The target is a zinc finger CHCC-type domain-containing protein from Hyphomicrobiales.

Target sequence: MDNRINHFQNDKGYNIIKIGVKKFMCAGASPPMDHPHIFINMGDENEKRCPYCSTIYCFDSSLGQEETSPKGCLLLI

Starting antibody Fv, numbered sequentially along each chain: VH: EVQLVQSGAEVKKPGSSVKVSCKASGYTFRMSVISWVRQAPGQGLEWMGVIIVIIDNTNYAQKFQGRVTITADESTSTAYMELSSLRSEDTAVYYCARSGNSSYFTLHYWGQGTLVTVSS VL: NFMLTQPHSVSESPGKTVTISCTRSSGSIRIIFVQWYQQRPGSAPTTVIYEDNKRPSGVPDRFSGSIDSSSNSASLTISGLKTEDEADYYCQSVDIDTEEYVFGGGTKLTVL

Modelled complex:
Amino acid sequence: MDNRINHFQNDKGYNIIKIGVKKFMCAGASPPMDHPHIFINMGDENEKRCPYCSTIYCFDSSLGQEETSPKGCLLLI
Amino acid sequence: EVQLVQSGAEVKKPGSSVKVSCKASGYTFRMSVISWVRQAPGQGLEWMGVIIVIIDNTNYAQKFQGRVTITADESTSTAYMELSSLRSEDTAVYYCARSGNSSYFTLHYWGQGTLVTVSS
Amino acid sequence: NFMLTQPHSVSESPGKTVTISCTRSSGSIRIIFVQWYQQRPGSAPTTVIYEDNKRPSGVPDRFSGSIDSSSNSASLTISGLKTEDEADYYCQSVDIDTEEYVFGGGTKLTVL
């Protein structure tokens, strides 16, 4: 079964989160600092900034699809 | 309360353009993701395109690429959809719809619709 | 882009249960959330299900949504049918490669 697209969140306010996927959703932070979950596609690039919360997501091929660095930024839905 | 109020019905001749407005209220317009969806008489819903207001980024359905322009004016909290080179088959009700907080792919709030009639 | 196929019409008696299917033609139905909209005659659509199975405030719990990976489909189920449920129903998803929104063709529900 194909997995649902991953959602990541940044409650700690990290400047940069490394992730193991290039297509994903950014959820921002928990309310009241939430924003609409936005789809981000890095394409051929290895990083993208979320336009709502300014989190920079960097692709790291050594990470699994549900891993983040710093740890704990996967939103379980 | 989020509200989307659209401009009134229009009657247009083939070959002309129409620009429909969608005034948003009730929350921060800058954070909005606004789609335009049309419905020809007796037909289903057809997505035309979207604007992500905060970065002024648009994506258009391939069918409308080259004829549709979606814009937003933050100073008036208003989104616009302009469709050019009108044909009779463009006769439809045009809706704006705003995404909810949980996902910008979800159309939670809908305007009342604007009937555009194209006839010679 | 993929297509979302719905039955053209369904009918059922008041008090009964109806299920409206929404089958995705290619790629997994699970990859991105599915929404359902209700449109009564002469009115704008309203959201009855979002994110596969969640109800907006004010939508009764007799409306439910589900995903079936084996048939690659989403379903809207309406139990305890009321005459006010007579409407057109549309499913919607997104092609994550083109970022285009995709609507199903719509289903006319008749409550007889």

Every structure and outcome here is a computed prediction, not a measurement.

Does the VH V33Y variant hold onto the target as well as the starting design? No, it is predicted to hold on less well. In CDR-H1, valine only grazes target Y52. Tyrosine presses against target Y52 and I38, but VH Y104 loses its own contact with I38, which suggests crowding. The edit is dropped.

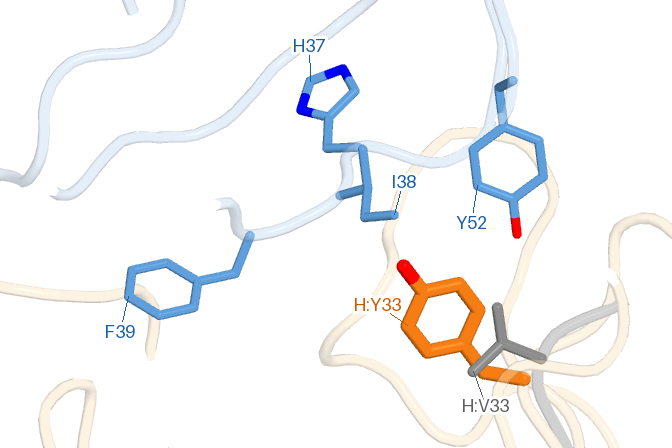
VH V33Y, with the old side chain gray, the new one orange, and target H37, I38, F39 and Y52 blue. Dashes in these pictures mark polar contacts in a single prediction; only those that persist from model to model count as bonds in the text.

Is VH S32M with VL I96N a help, a hindrance, or neither? A predicted hindrance. VL I96 in CDR-L3 rests against target F39, whereas asparagine only skims F39 and K23. VH position 32 also loses its faint touch on target Y52. Poorer hydrophobic packing is a plausible cause, though neither edit is isolated.

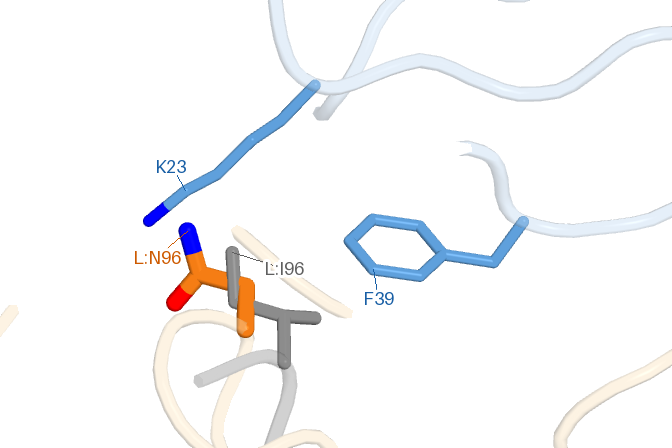
VL I96N beside target K23 and F39.

Is binding lost with VH M31R and VH T106I? No, predicted binding is gained, and this variant becomes the parent sequence for the next step. Like methionine, R31 lies against target Y52 and makes a backbone hydrogen bond to it. VH position 106 has no stable target contact before or after. The gain may be indirect, since VH N101 in CDR-H3 now meets target D34, H35 and P36.

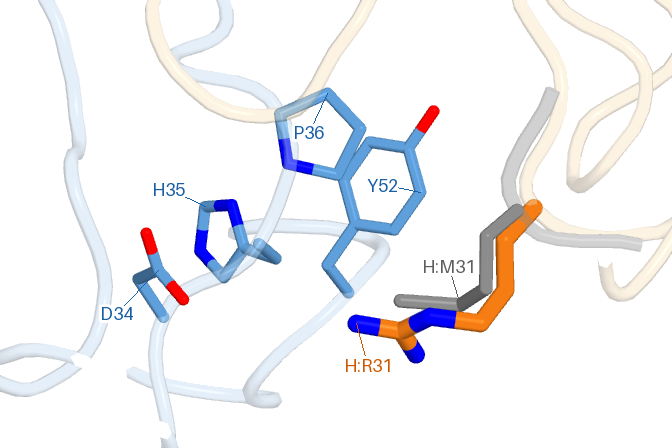
VH M31R with target D34, H35, P36 and Y52.

Would swapping the parent sequence for the VL N53S variant improve binding? No, the predicted change is lateral, so the parent sequence stays. Neither side chain at this CDR-L2 position steadily engages the target.

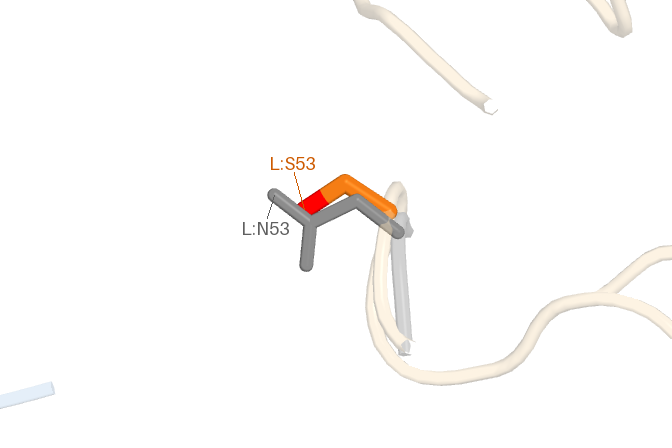
VL N53S, with no target residue close enough to draw.

Does the VH V33L variant hold on as well as the parent sequence? No, its modelled hold is weaker. Leucine meets target Y52 more fully than valine does, but VH N101 loses contact with target D34, H35 and P36. As with tyrosine, added bulk here seems to disturb CDR-H3.

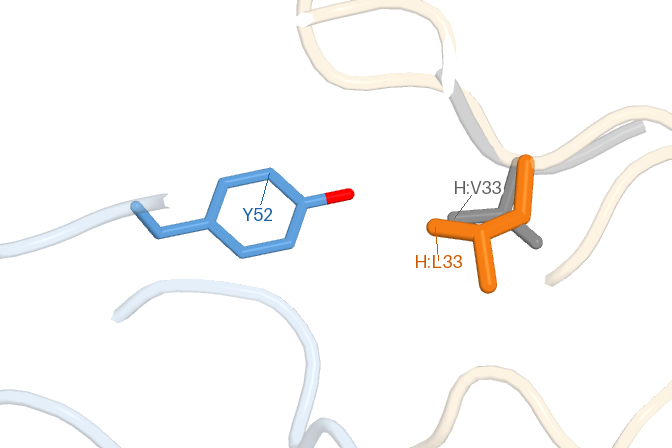
VH V33L beside target Y52.

What is the verdict on VH S102L: help, hindrance, or neither? A hindrance to predicted binding. Serine in CDR-H3 makes a backbone hydrogen bond to target H37, while leucine merely brushes P36 and H37. Neighbouring VH N101 also loses its backbone bond with H37 and its packing against target D34 and P36. Leucine is probably too large for this close approach.

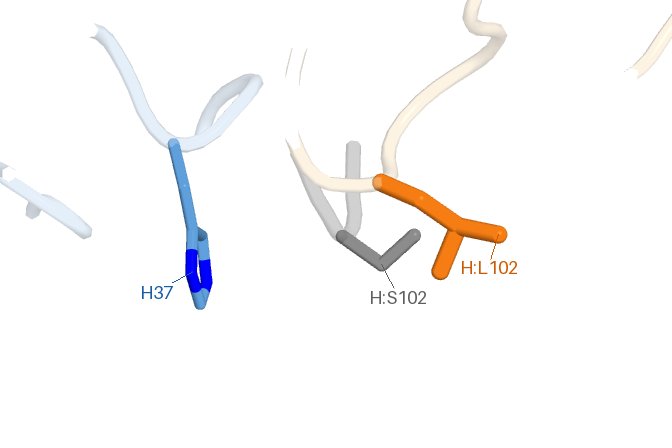
VH S102L beside target H37.

Is binding lost with VH S102T? No, it is predicted to be preserved, though the edit is not kept. Threonine retains the bond to target H37 and adds a backbone-to-backbone one, perhaps offsetting VH N101's lost contacts with target P36 and H37.

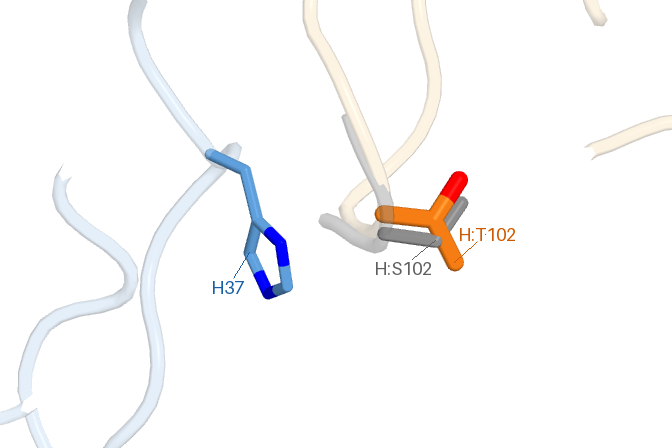
VH S102T beside target H37.

Would moving to the VH Y104M variant improve binding? Yes, it is a computed improvement and becomes the parent sequence. Both residues pair backbones with target H37 and nestle against I38 and F39, while VH N101 loses contact with target D34. The contacts do not explain the gain, although flexible methionine may fit this hydrophobic patch better.

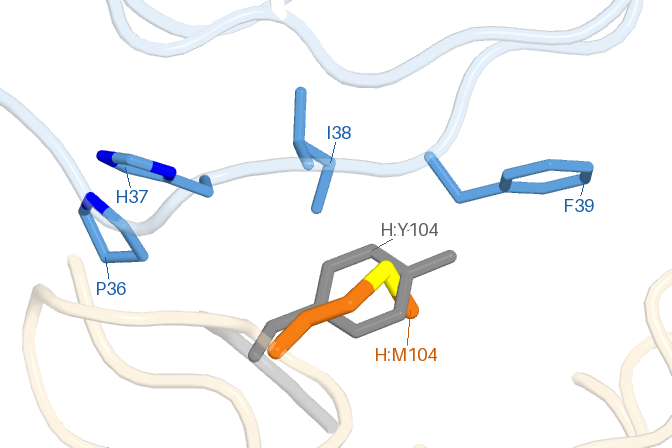
VH Y104M with target P36, H37, I38 and F39.

Does the variant with VH M104G and VL F33Y hold on as well as before? No, it is predicted to hold on far less well. Glycine keeps the backbone bond with target H37 but has no side chain to cover I38 and F39. VL position 33 stays against target R4 and trades I77 for H7. The lost methionine packing is the likelier cause, but this step cannot separate the edits.

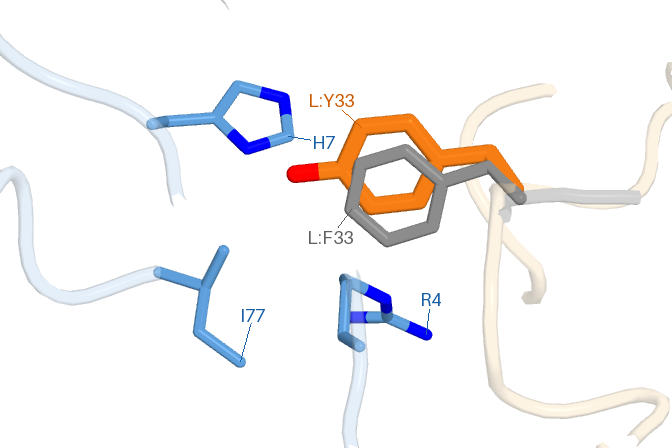
VL F33Y with target R4, H7 and I77.

Do VL S28N and VL R30Y together help or hinder? Neither, in the prediction. In CDR-L1, R30 forms a salt bridge with target D2 but sits near the like charge of target R4. Tyrosine gives up both attraction and repulsion, which may cancel, and leans on R4. VL position 28 goes from no stable contact to grazing D2.

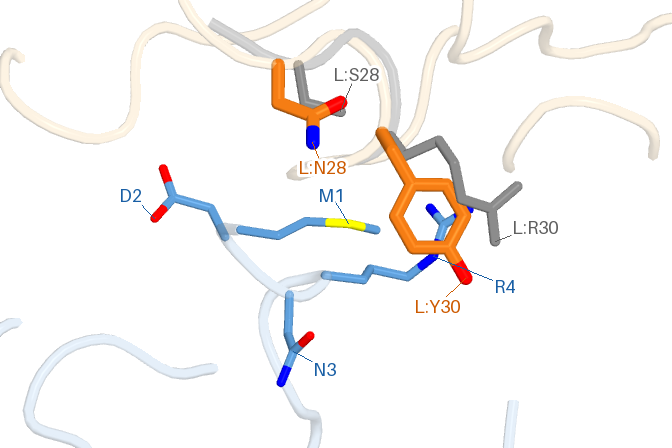
VL R30Y and S28N with target M1, D2, N3 and R4.

Is binding lost with VL S28L? No, modelled binding is preserved. Neither serine nor leucine makes lasting contact with the target here.

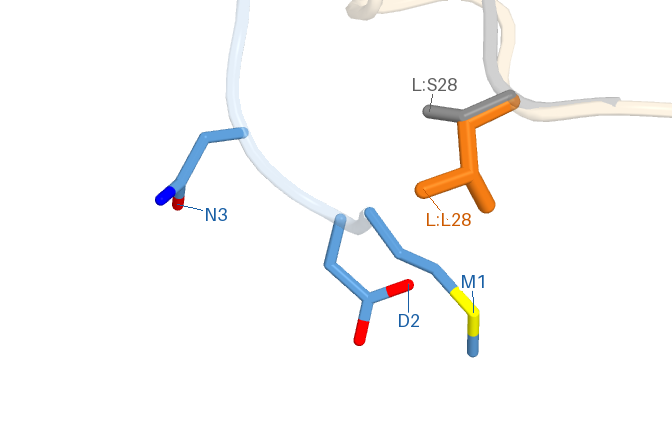
VL S28L with target M1, D2 and N3.

Would the VL R30A variant improve on the parent sequence? No, it is predicted to be a sideways move. Alanine only skims target D2 and R4, so the salt bridge again disappears along with the repulsion, apparently at little net cost.

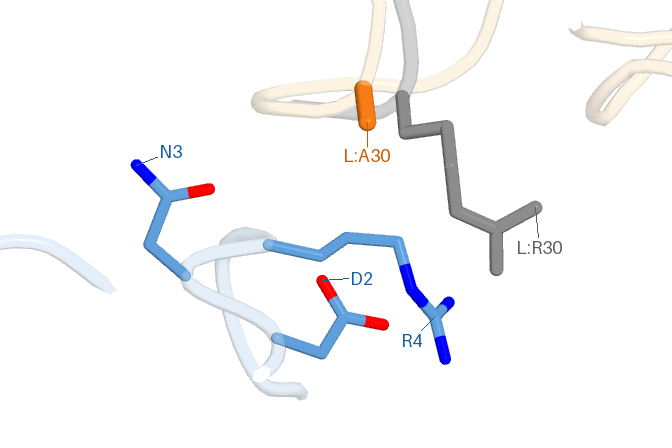
VL R30A with target D2, N3 and R4.

Does the variant with VH N57D, VL F33D and VL V94A still hold onto the target? Yes, it is predicted to hold even better, and all three edits enter the parent sequence. VL F33 lies against target R4 and I77, whereas aspartate forms a salt bridge with R4. VL D52 loses its bridge to R4, and VL R30 no longer sits near that like charge.

The other edited positions have no stable target contact, though VH N101 gains a hydrogen bond to target D34 and VH I52 leaves target I38. Better charge pairing may contribute, but no single edit can take the credit.

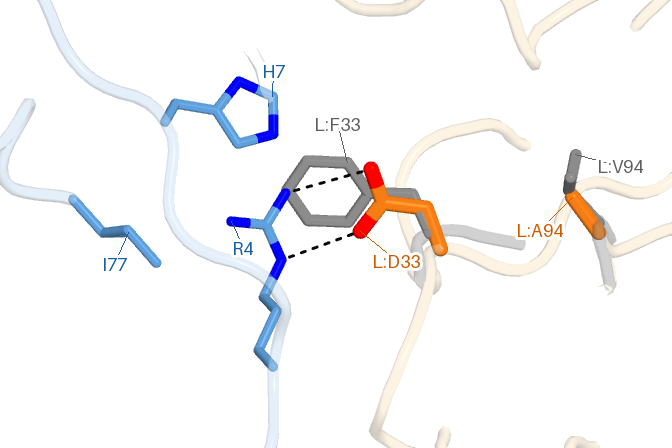
VL F33D and V94A with target R4, H7 and I77.

Is the reversion VH R31M a help, a hindrance, or neither? Neither, for computed binding, so arginine stays. Both residues contact target H35 and Y52 and make the backbone bond to Y52, and VH I52 regains target I38. This hints that VH T106I mattered in the earlier gain, although the surrounding sequence has since changed.

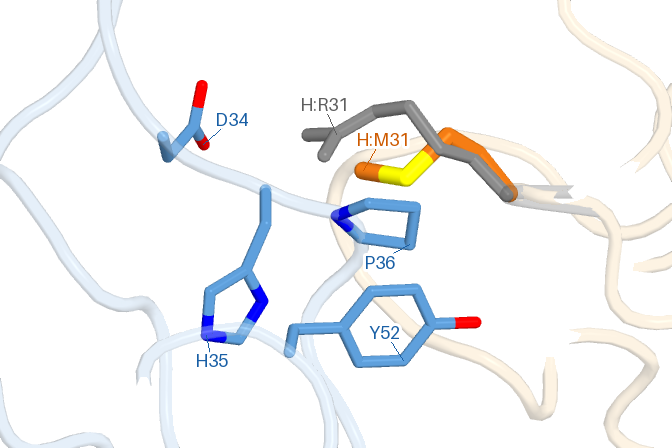
VH R31M with target D34, H35, P36 and Y52.

Is binding lost with VH S102G and VL D33F? No, it is expected to be preserved. Glycine still bonds to target H37 through its backbone, while phenylalanine exchanges the salt bridge for packing against target R4 and I77. Other contacts shift: VH N101 loses its backbone bond with H37, and VH I54 gains target P51. Either the salt bridge is dispensable or the edits compensate for each other.

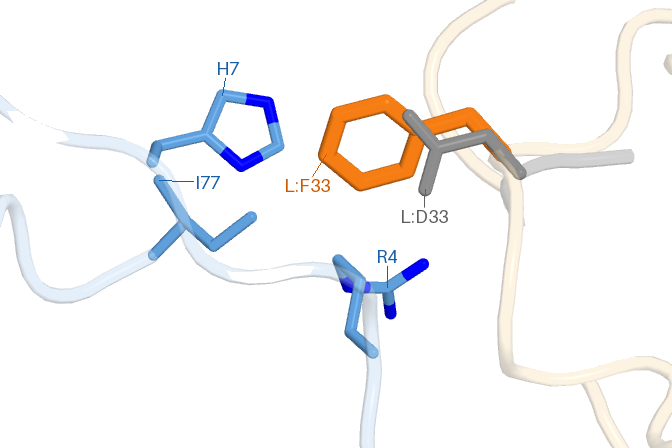
VL D33F with target R4, H7 and I77.

Would swapping the parent sequence for the VH M104G variant improve binding? No, it is a large predicted setback. The backbone bond with target H37 survives, but this position's packing against I38 and F39 vanishes. Shifts elsewhere, including VH I52 moving from target Y52 to I38, do not make up for it. With the edit isolated, the side chain looks central to the interface.

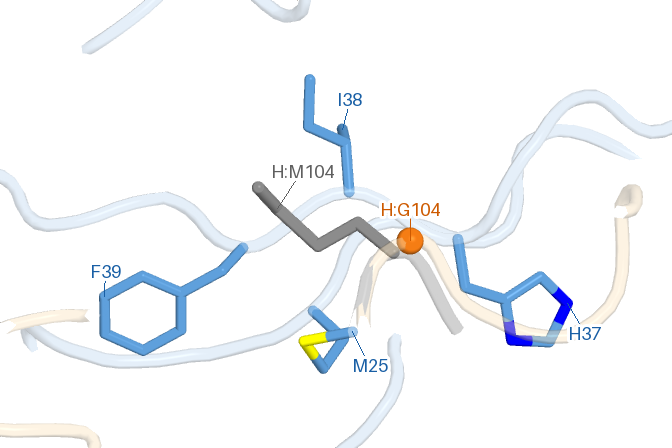
VH M104G with target M25, H37, I38 and F39.

Does the VL E99Y variant hold on as well as before? No, its computed hold is weaker. In CDR-L3, tyrosine keeps glutamate's contact with target F39 and adds packing and a hydrogen bond with target N41. These contacts do not account for the decline.

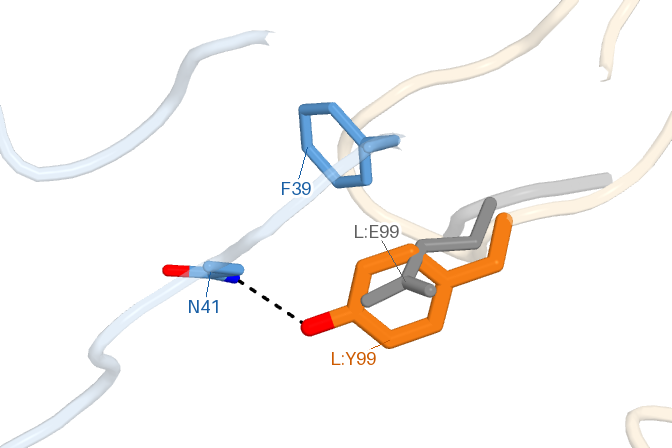
VL E99Y beside target F39 and N41.

What is the verdict on VH F105L with VL I31L? A large hindrance to predicted binding. VH F105 spans target M25 and F39, but leucine reaches only M25. VL L31 keeps the backbone bond with target I5 and adds packing there. Among other shifts, VH N101 loses its hydrogen bond to target D34. Losing the aromatic contact with F39 is a plausible cause, though neither edit is tested alone.

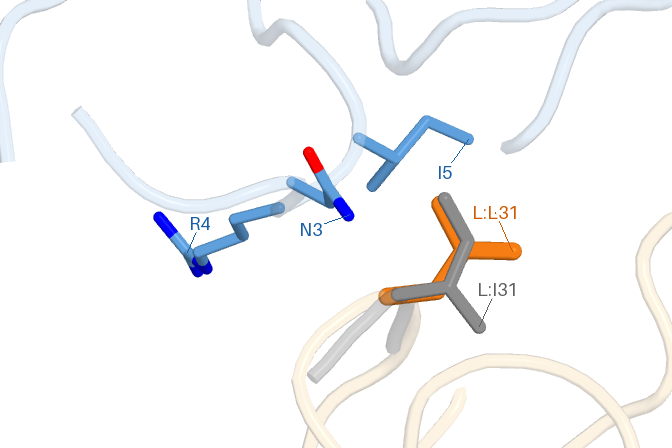
VL I31L with target N3, R4 and I5.

The best design carries VH M31R, N57D, Y104M and T106I with VL F33D and V94A, and is predicted to bind far better than the start.

Final sequence: VH: EVQLVQSGAEVKKPGSSVKVSCKASGYTFRRSVISWVRQAPGQGLEWMGVIIVIIDDTNYAQKFQGRVTITADESTSTAYMELSSLRSEDTAVYYCARSGNSSMFILHYWGQGTLVTVSS VL: NFMLTQPHSVSESPGKTVTISCTRSSGSIRIIDVQWYQQRPGSAPTTVIYEDNKRPSGVPDRFSGSIDSSSNSASLTISGLKTEDEADYYCQSADIDTEEYVFGGGTKLTVL

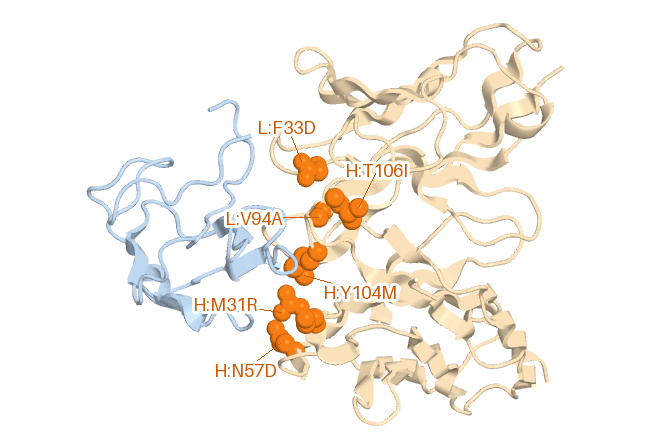
The final complex, with the target pale blue, the binder pale orange, and side chains that differ from the start as orange spheres.

The predictions favor a binder whose CDR-H3 backbone hydrogen-bonds to target H37 while hydrophobic side chains cover target M25, I38 and F39. Methionine at VH 104 does better than tyrosine and far better than glycine. Paired edits also suggest keeping aromatic VH F105 and aliphatic VL I96.

Around this core, VH 31 can meet target Y52 with either arginine or methionine. VL I31 pairs backbones with target I5, and acidic VL D33 and D97 face target R4 and K23, although neither salt bridge is shown to be essential. VL 28, 30 and 53 tolerate the replacements tried.

The predictions favor small side chains at VH 33 (valine) and VH 102 (serine or threonine). They disfavor added bulk at either position, removal of the VH 104 side chain, and tyrosine at VL 99, even where the new residue itself touches more of the target.